# Reshaping a nanobody against a PTS sugar transporter subunit

The surface our nanobody covers is a patchwork of helices, strands and loops on subunit IIB of a PTS sugar transporter from Bacillales. Nobody has measured binding here: every structure and outcome is a computer prediction.

Here is the target: MNTILVATSTSENKMNTVADKIRNYCQAENIEAEVIASNVYKADLEEISPAVIVLLGQNVLETDIPIVDGVPFMTTIGENEAFQQIQSHLHT

And here is the starting nanobody: QVQLVESGGGVVQPGRSLRLSCAASGSTGPLVAEGWYRQAPGKQRELVASIYFWFDSTNYADSVKGRFTISRDNSKNTMYLQMNSLKPEDTAVYYCYAVYQPSDDPDDDDYPAYWGQGTQVTVSS

Folding the sequences together gives this model.
Amino acid sequence: MNTILVATSTSENKMNTVADKIRNYCQAENIEAEVIASNVYKADLEEISPAVIVLLGQNVLETDIPIVDGVPFMTTIGENEAFQQIQSHLHT
Amino acid sequence: QVQLVESGGGVVQPGRSLRLSCAASGSTGPLVAEGWYRQAPGKQRELVASIYFWFDSTNYADSVKGRFTISRDNSKNTMYLQMNSLKPEDTAVYYCYAVYQPSDDPDDDDYPAYWGQGTQVTVSS
């Protein structure tokens, strides 16, 4: 099971909306993935073990897990390209 | 609010270079992202290059990596796209865009985007 973590270092207002957008992209592409939304300060990266982190806000993480900028999902500009980046980090 | 004005398009031979400019004016909050899209006739828009200021990072479409460079001059509030080794398939209208924080409210996640008018780039022998 691939886990996509939507993490915010800013306001939590949009993180669930972004997670829902990513779930919809996964459904459209028939990709099996769990999408979890969390604040960067609450997320236990070792327990979650995501394949990729979609970060909303400034990158404050020190991790080897791939990080994708989540701004496109907040602005609707470049969503397809951002999802392709997410997809490139998933294990099929 | 914000106006974006592109310049620098034109007709060039394959292998040559062009530099596009996108000058921003108006009253703005902090810049979050900016970049370039292009659209060739009969094709979908393609995101060419972006700067993301939260990550201080740049991204490029695979078709332009190593040939195009996006940059910014903060003193002129102007973004540039340096396009080297141009190919006929780079022929398109190029649009700049910019995304800003909307207000001082830390709970406001609405990030409006602004677009330029487009500038034509034609690569043809």
């Amino acid at each position: 099971m691939n886990t996509i973590l939507v993490a915010t270092s800013t306001s939590e207002n949009k993180m669930n909306t972004v997670a829902d957008k990513i779930r919809n992209y996964c459904q459209a592409e028939n990709i099996e993935a769990e999408v979890i939304a969390s604040n960067v300060y609450k997320a236990d990266l070792e327990e979650i073990s995501p394949a990729v982190i979609v970060l909303l806000g400034q990158n404050v993480l020190e991790t080897d897990i791939p990080i994708v900028d989540g701004v496109p999902f907040m602005t609707t500009i470049g969503e397809n390209e951002a999802f392709q980046q997410i997809q490139s980090h998933l294990h099929t | 609010q914000v106006q974006l004005v592109e310049s620098g398009g034109g007709v060039v031979q394959p292998g040559r270079s062009l530099r596009l400019s996108c000058a921003a004016s108006g009253s703005t909050g902090p810049l979050v992202a900016e970049g370039w899209y292009r659209q060739a006739p009969g094709k979908q828009r393609e995101l060419v290059a972006s700067i993301y200021f939260w990550f201080d990072s740049t991204n490029y479409a695979d078709s332009v990596k190593g040939r195009f460079t996006i940059s910014r001059d903060n003193s002129k509030n102007t973004m540039y796209l340096q396009m080297n080794s141009l190919k006929p398939e780079d022929t398109a209208v190029y649009y700049c865009y910019a995304v800003y924080q909307p207000s001082d409210d830390p709970d406001d996640d609405d990030y409006p985007a602004y677009w330029g008018q487009g500038t034509q780039v034609t690569v043809s022998s």

We number residues sequentially along each chain, without an antibody numbering scheme. Every replacement is in the binder, made on the best design so far.

## 1. Positions 52, 55 and 111

We begin with Y to W at position 52, F to W at position 55 and Y to R at position 111. In CDR2, Y52 rests on target D69 and P72, and F55 on target L55, N59 and I67 through D69. In CDR3, Y111 touches target M74.

In our computational screen, this combination is predicted to weaken binding. No reliable pose emerges. Bulkier rings or the new charge could be responsible, but we cannot separate them.

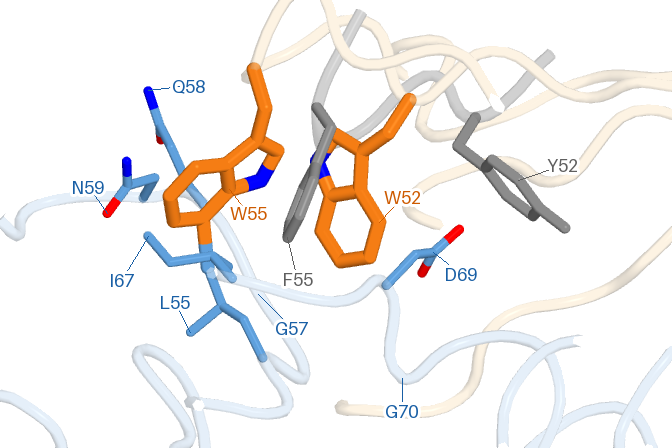
Y to W at position 52 and F to W at position 55 near target L55, I67 and D69, with old side chains gray, new ones orange and target residues blue. Dashes in these pictures mark polar contacts in a single prediction; the description keeps to bonds found in a majority of the models.

## 2. Position 111

Next comes Y to M at position 111, swapping the ring against target M74 for a flexible chain.

Predicted binding stays level. Methionine touches target M74 and T75, so a nonpolar chain seems an adequate substitute. We keep the starting design.

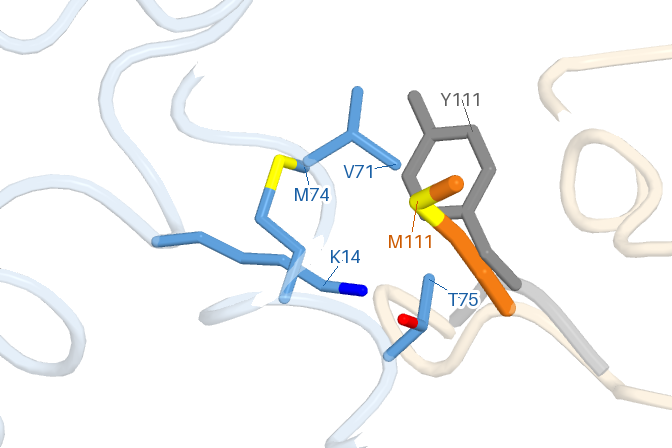
Y to M at position 111, beside target V71, M74 and T75.

## 3. Positions 58, 101 and 112

This mutant has T to I at position 58 in CDR2, with Q to K at position 101 and P to A at position 112 in CDR3. None of the original residues consistently touches the target.

The complex is predicted to form more readily, and we keep all three. The new residues also stay clear, but binder Y111 now reaches target V71 and T75, while W54, F55 and V99 shed some packing. Perhaps the loops settle differently; no single replacement can claim the credit.

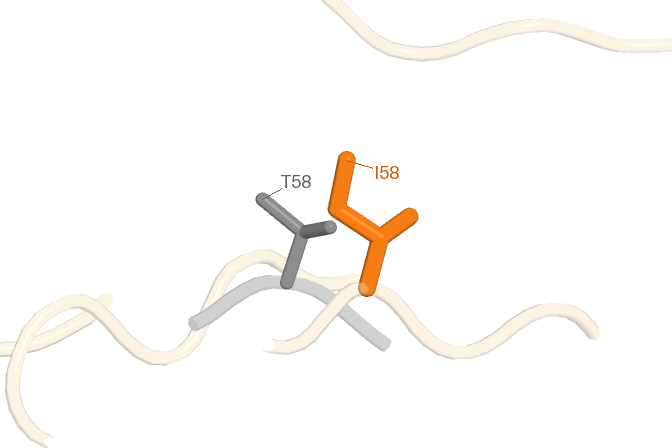
T to I at position 58, with no target residue close enough to draw.

## 4. Positions 59 and 111

Now take N to K at position 59 and Y to R at position 111. The binder's N59, in CDR2, hydrogen-bonds to target Q85, while Y111 covers target V71, M74 and T75.

The target is predicted to be engaged far worse than by the best design so far, with no dependable pose. Arginine's charge may suit that largely nonpolar patch poorly, though the lysine could also be responsible.

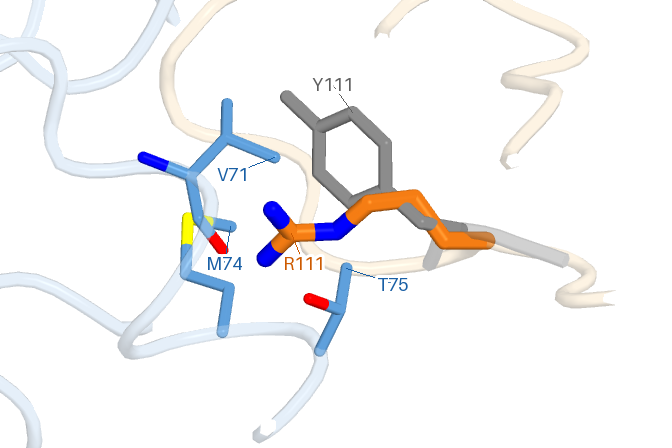
Y to R at position 111, overlaid on the earlier pose near target V71, M74 and T75.

## 5. Position 97

Consider Y to E at position 97, where CDR3 lays a ring against target I77.

Our screen predicts much weaker binding and yields no trustworthy pose. Isoleucine offers a carboxylate nothing to pair with, so burying that charge is probably costly.

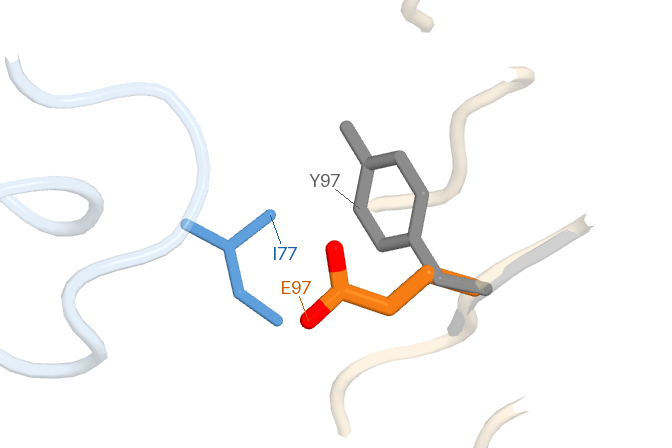
Y to E at position 97, overlaid on the earlier pose near target I77.

## 6. Position 97

With Y to A at position 97, that ring against target I77 becomes a methyl group.

Predicted binding drops. Alanine still touches I77, joined by binder A113, while binder V32 loses target V71. A small nonpolar group seems better tolerated than a charge, but probably covers less than tyrosine.

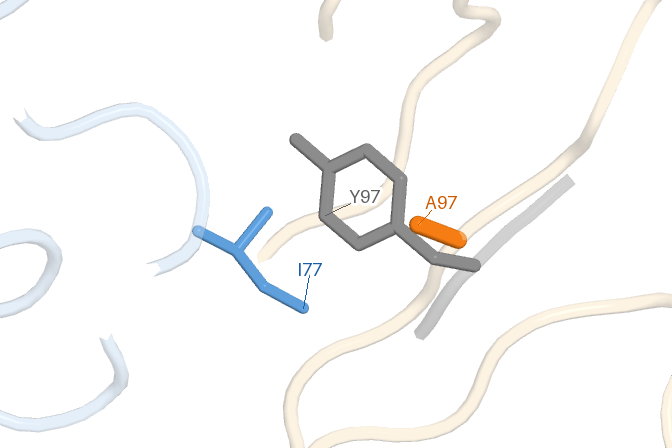
Y to A at position 97, beside target I77.

## 7. Position 111

Here we have Y to V at position 111, where the ring spans target V71, M74 and T75.

The complex is predicted to form less readily. Valine reaches only M74, and although binder V99 picks up T75, the shorter reach probably costs packing in this design.

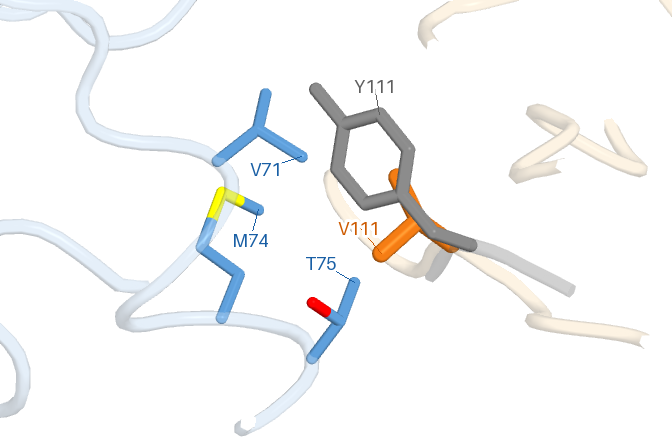
Y to V at position 111, near target V71, M74 and T75.

## 8. Positions 109 and 111

This mutant pairs D to S at position 109 with Y to I at position 111. In CDR3, D109 hydrogen-bonds to target S11 and leans on K14; Y111 covers target V71, M74 and T75.

Modelled engagement is worse than for the best design so far. Serine bonds to S11 and N13 but leaves K14, and isoleucine misses V71. Framework Y37 also loses target I77 and G78. Any of these losses might matter.

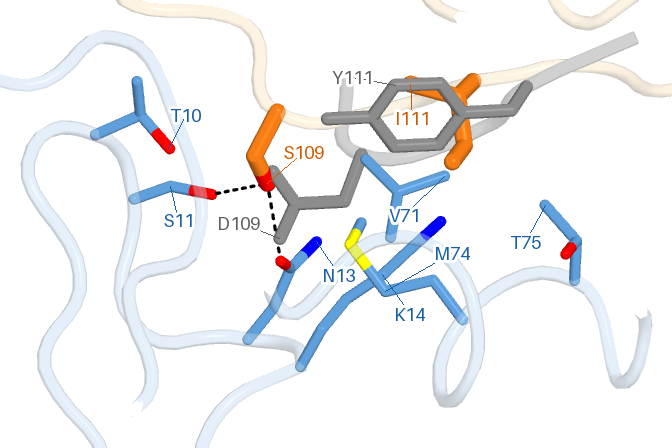
D to S at position 109 and Y to I at position 111, near target S11, N13, K14 and M74.

## 9. Position 107

Next is D to T at position 107, a CDR3 residue that only grazes target S11 and N13.

The screen predicts essentially unchanged binding. Threonine's backbone bonds to S11, and binder D109 gains a salt bridge with target K14. Such exposed polar contacts may earn little in competition with water. We keep aspartate.

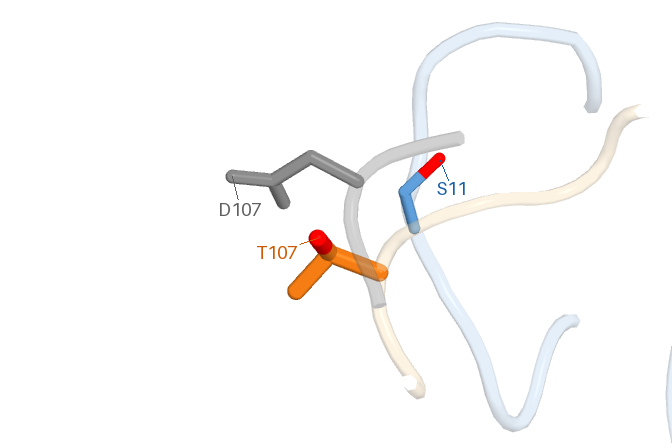
D to T at position 107, beside target S11.

## 10. Position 55

Now for F to T at position 55, whose ring lies against target L55, N59, I67 and D69.

Predicted binding rises sharply, and we carry threonine forward. It retains packing on L55, I67 and D69, and hydrogen-bonds to D69 through both backbone and side chain. Binder W54 gains target L56 and a backbone-to-backbone bond with target N59.

The smaller, polar residue probably lets CDR2 settle closer. That apparently outweighs binder Y111 losing target V71, and binder D110 losing its salt bridge to target K14.

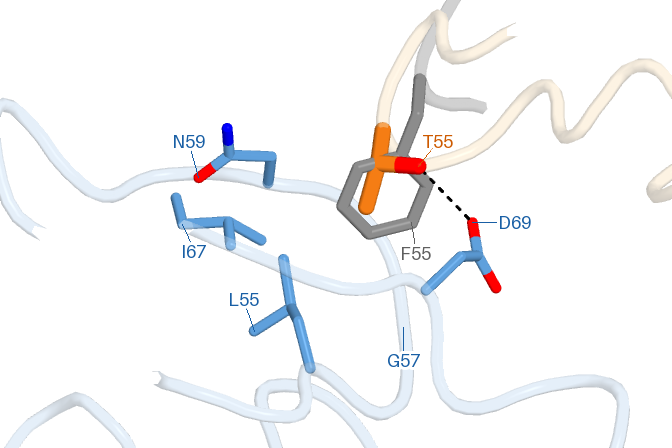
F to T at position 55, among target L55, N59, I67 and D69.

## 11. Positions 54, 107 and 109

We combine W to F at position 54, D to Q at position 107 and D to W at position 109. W54 lies along target L56 through Q58 and V71. D107's backbone bonds to target N13, while D109 contacts target S11, K14 and M74.

The complex is predicted to form about as readily, so none is kept. Phenylalanine loses L56 but preserves the backbone bond to target N59. Glutamine bonds to S11, and the new tryptophan adds target T10 and L56. Gains and losses may cancel.

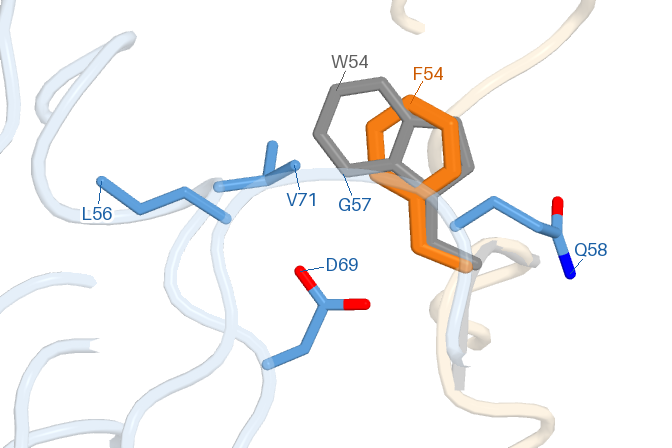
W to F at position 54, near target L56, G57, Q58 and V71.

## 12. Position 53

Take F to Y at position 53, a CDR2 ring that just brushes target D69.

Modelled engagement matches the best design so far. Tyrosine makes no lasting contact, so its hydroxyl presumably finds no partner. Phenylalanine stays.

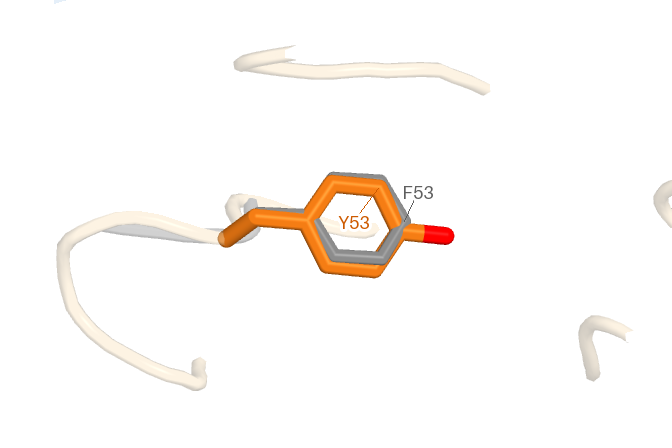
F to Y at position 53, with no target residue close enough to draw.

## 13. Position 107

Here is D to S at position 107, whose backbone bonds to target N13.

Our screen predicts much the same binding. That bond survives, suggesting the backbone matters more here than the side chain. Aspartate remains.

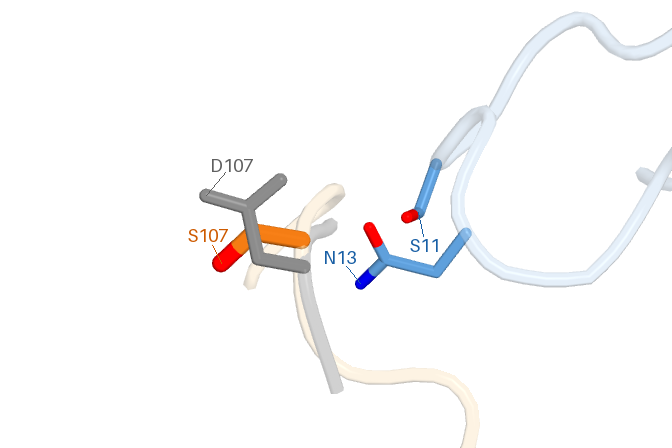
D to S at position 107, near target S11 and N13.

## 14. Positions 102 and 111

This mutant carries P to V at position 102 and Y to V at position 111. P102, in CDR3, has no persistent target contact; Y111 now touches target M74 and T75.

Predicted binding rises, and both are kept. V102 stays clear and V111 touches only M74, while binder V99 takes over target T75 and W54 gains M74.

Recall that valine at 111 alone was unfavorable earlier. Tyrosine has since lost target V71, so it may be cheaper to replace, or removing proline may help the loop adjust. We cannot tell which.

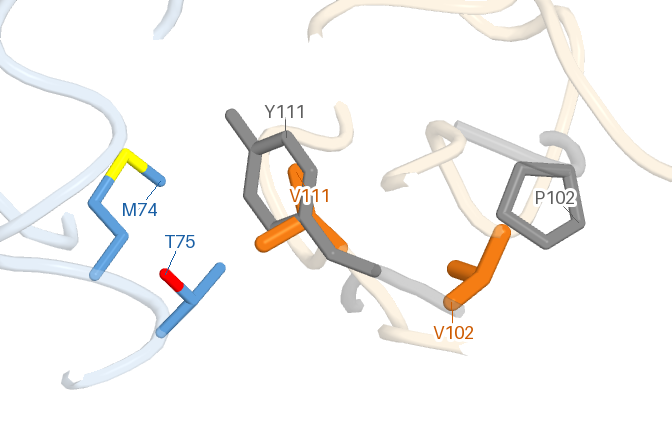
P to V at position 102 and Y to V at position 111, with target M74 and T75.

## 15. Position 52

Consider Y to N at position 52, where the ring rests on target D69 and P72.

The complex is predicted to form far less readily. Asparagine hydrogen-bonds to D69 but leaves P72, and binder T55 loses its bonds to D69. The ring probably both covers the proline and positions CDR2.

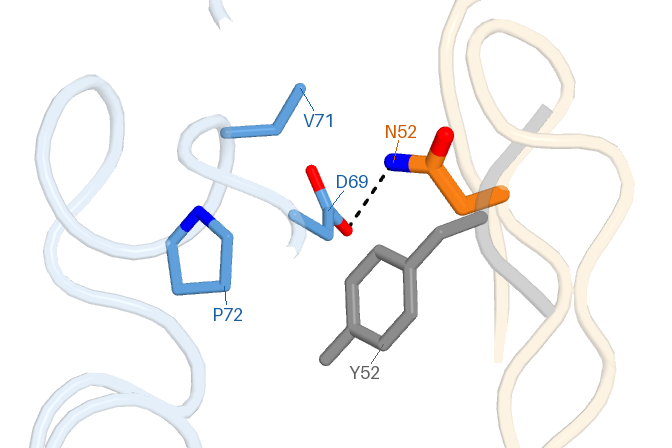
Y to N at position 52, near target D69, V71 and P72.

## 16. Positions 32, 52 and 97

We combine V to Y at position 32, Y to M at position 52 and Y to L at position 97. In CDR1, V32 touches target V71; Y52 covers target D69 and P72, and Y97 meets target I77.

Modelled engagement is far worse than for the best design so far, with no credible pose. Crowding at 32 or losing either ring could explain it.

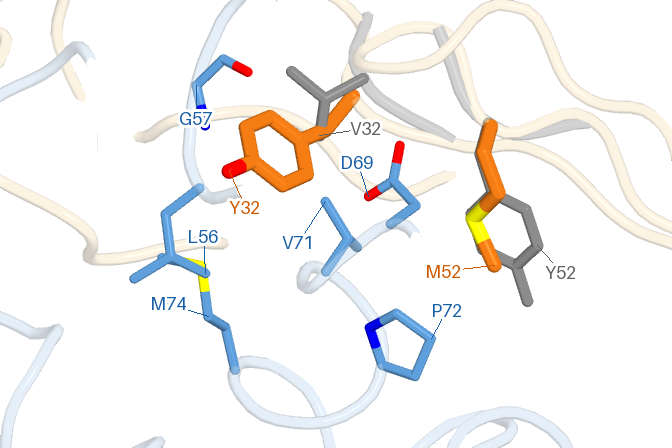
V to Y at position 32 and Y to M at position 52, overlaid on the earlier pose near target D69, V71 and P72.

## What this target wants

Mutant 14 is our overall best, predicted to bind far better than the start. It carries T55, I58, K101, V102, V111 and A112.

Its sequence is: QVQLVESGGGVVQPGRSLRLSCAASGSTGPLVAEGWYRQAPGKQRELVASIYFWTDSINYADSVKGRFTISRDNSKNTMYLQMNSLKPEDTAVYYCYAVYKVSDDPDDDDVAAYWGQGTQVTVSS

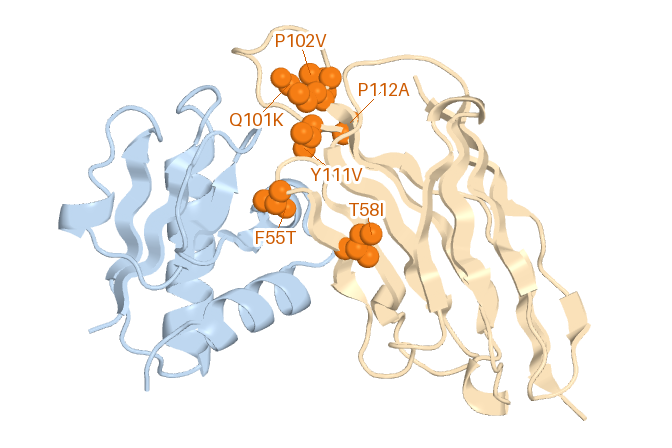
The whole final complex, with the target pale blue, the binder pale orange and side chains differing from the start as orange spheres.

The predictions favor a close-fitting CDR2: tyrosine at 52 over target P72, an aromatic ring at 54 beside target V71, and a small threonine at 55 bonding to target D69. They favor tyrosine at 97 against target I77, which framework Y37 and W115 also cover. Position 111 appears to suit a nonpolar contact with target M74, its best size depending on the surrounding design.

Position 107 tolerates several polar side chains, and extra polar contacts near target S11 and K14 promise little by themselves. The predictions argue against charge or a tiny side chain at 97, against trading the ring at 52 for asparagine and, less surely, against arginine at 111.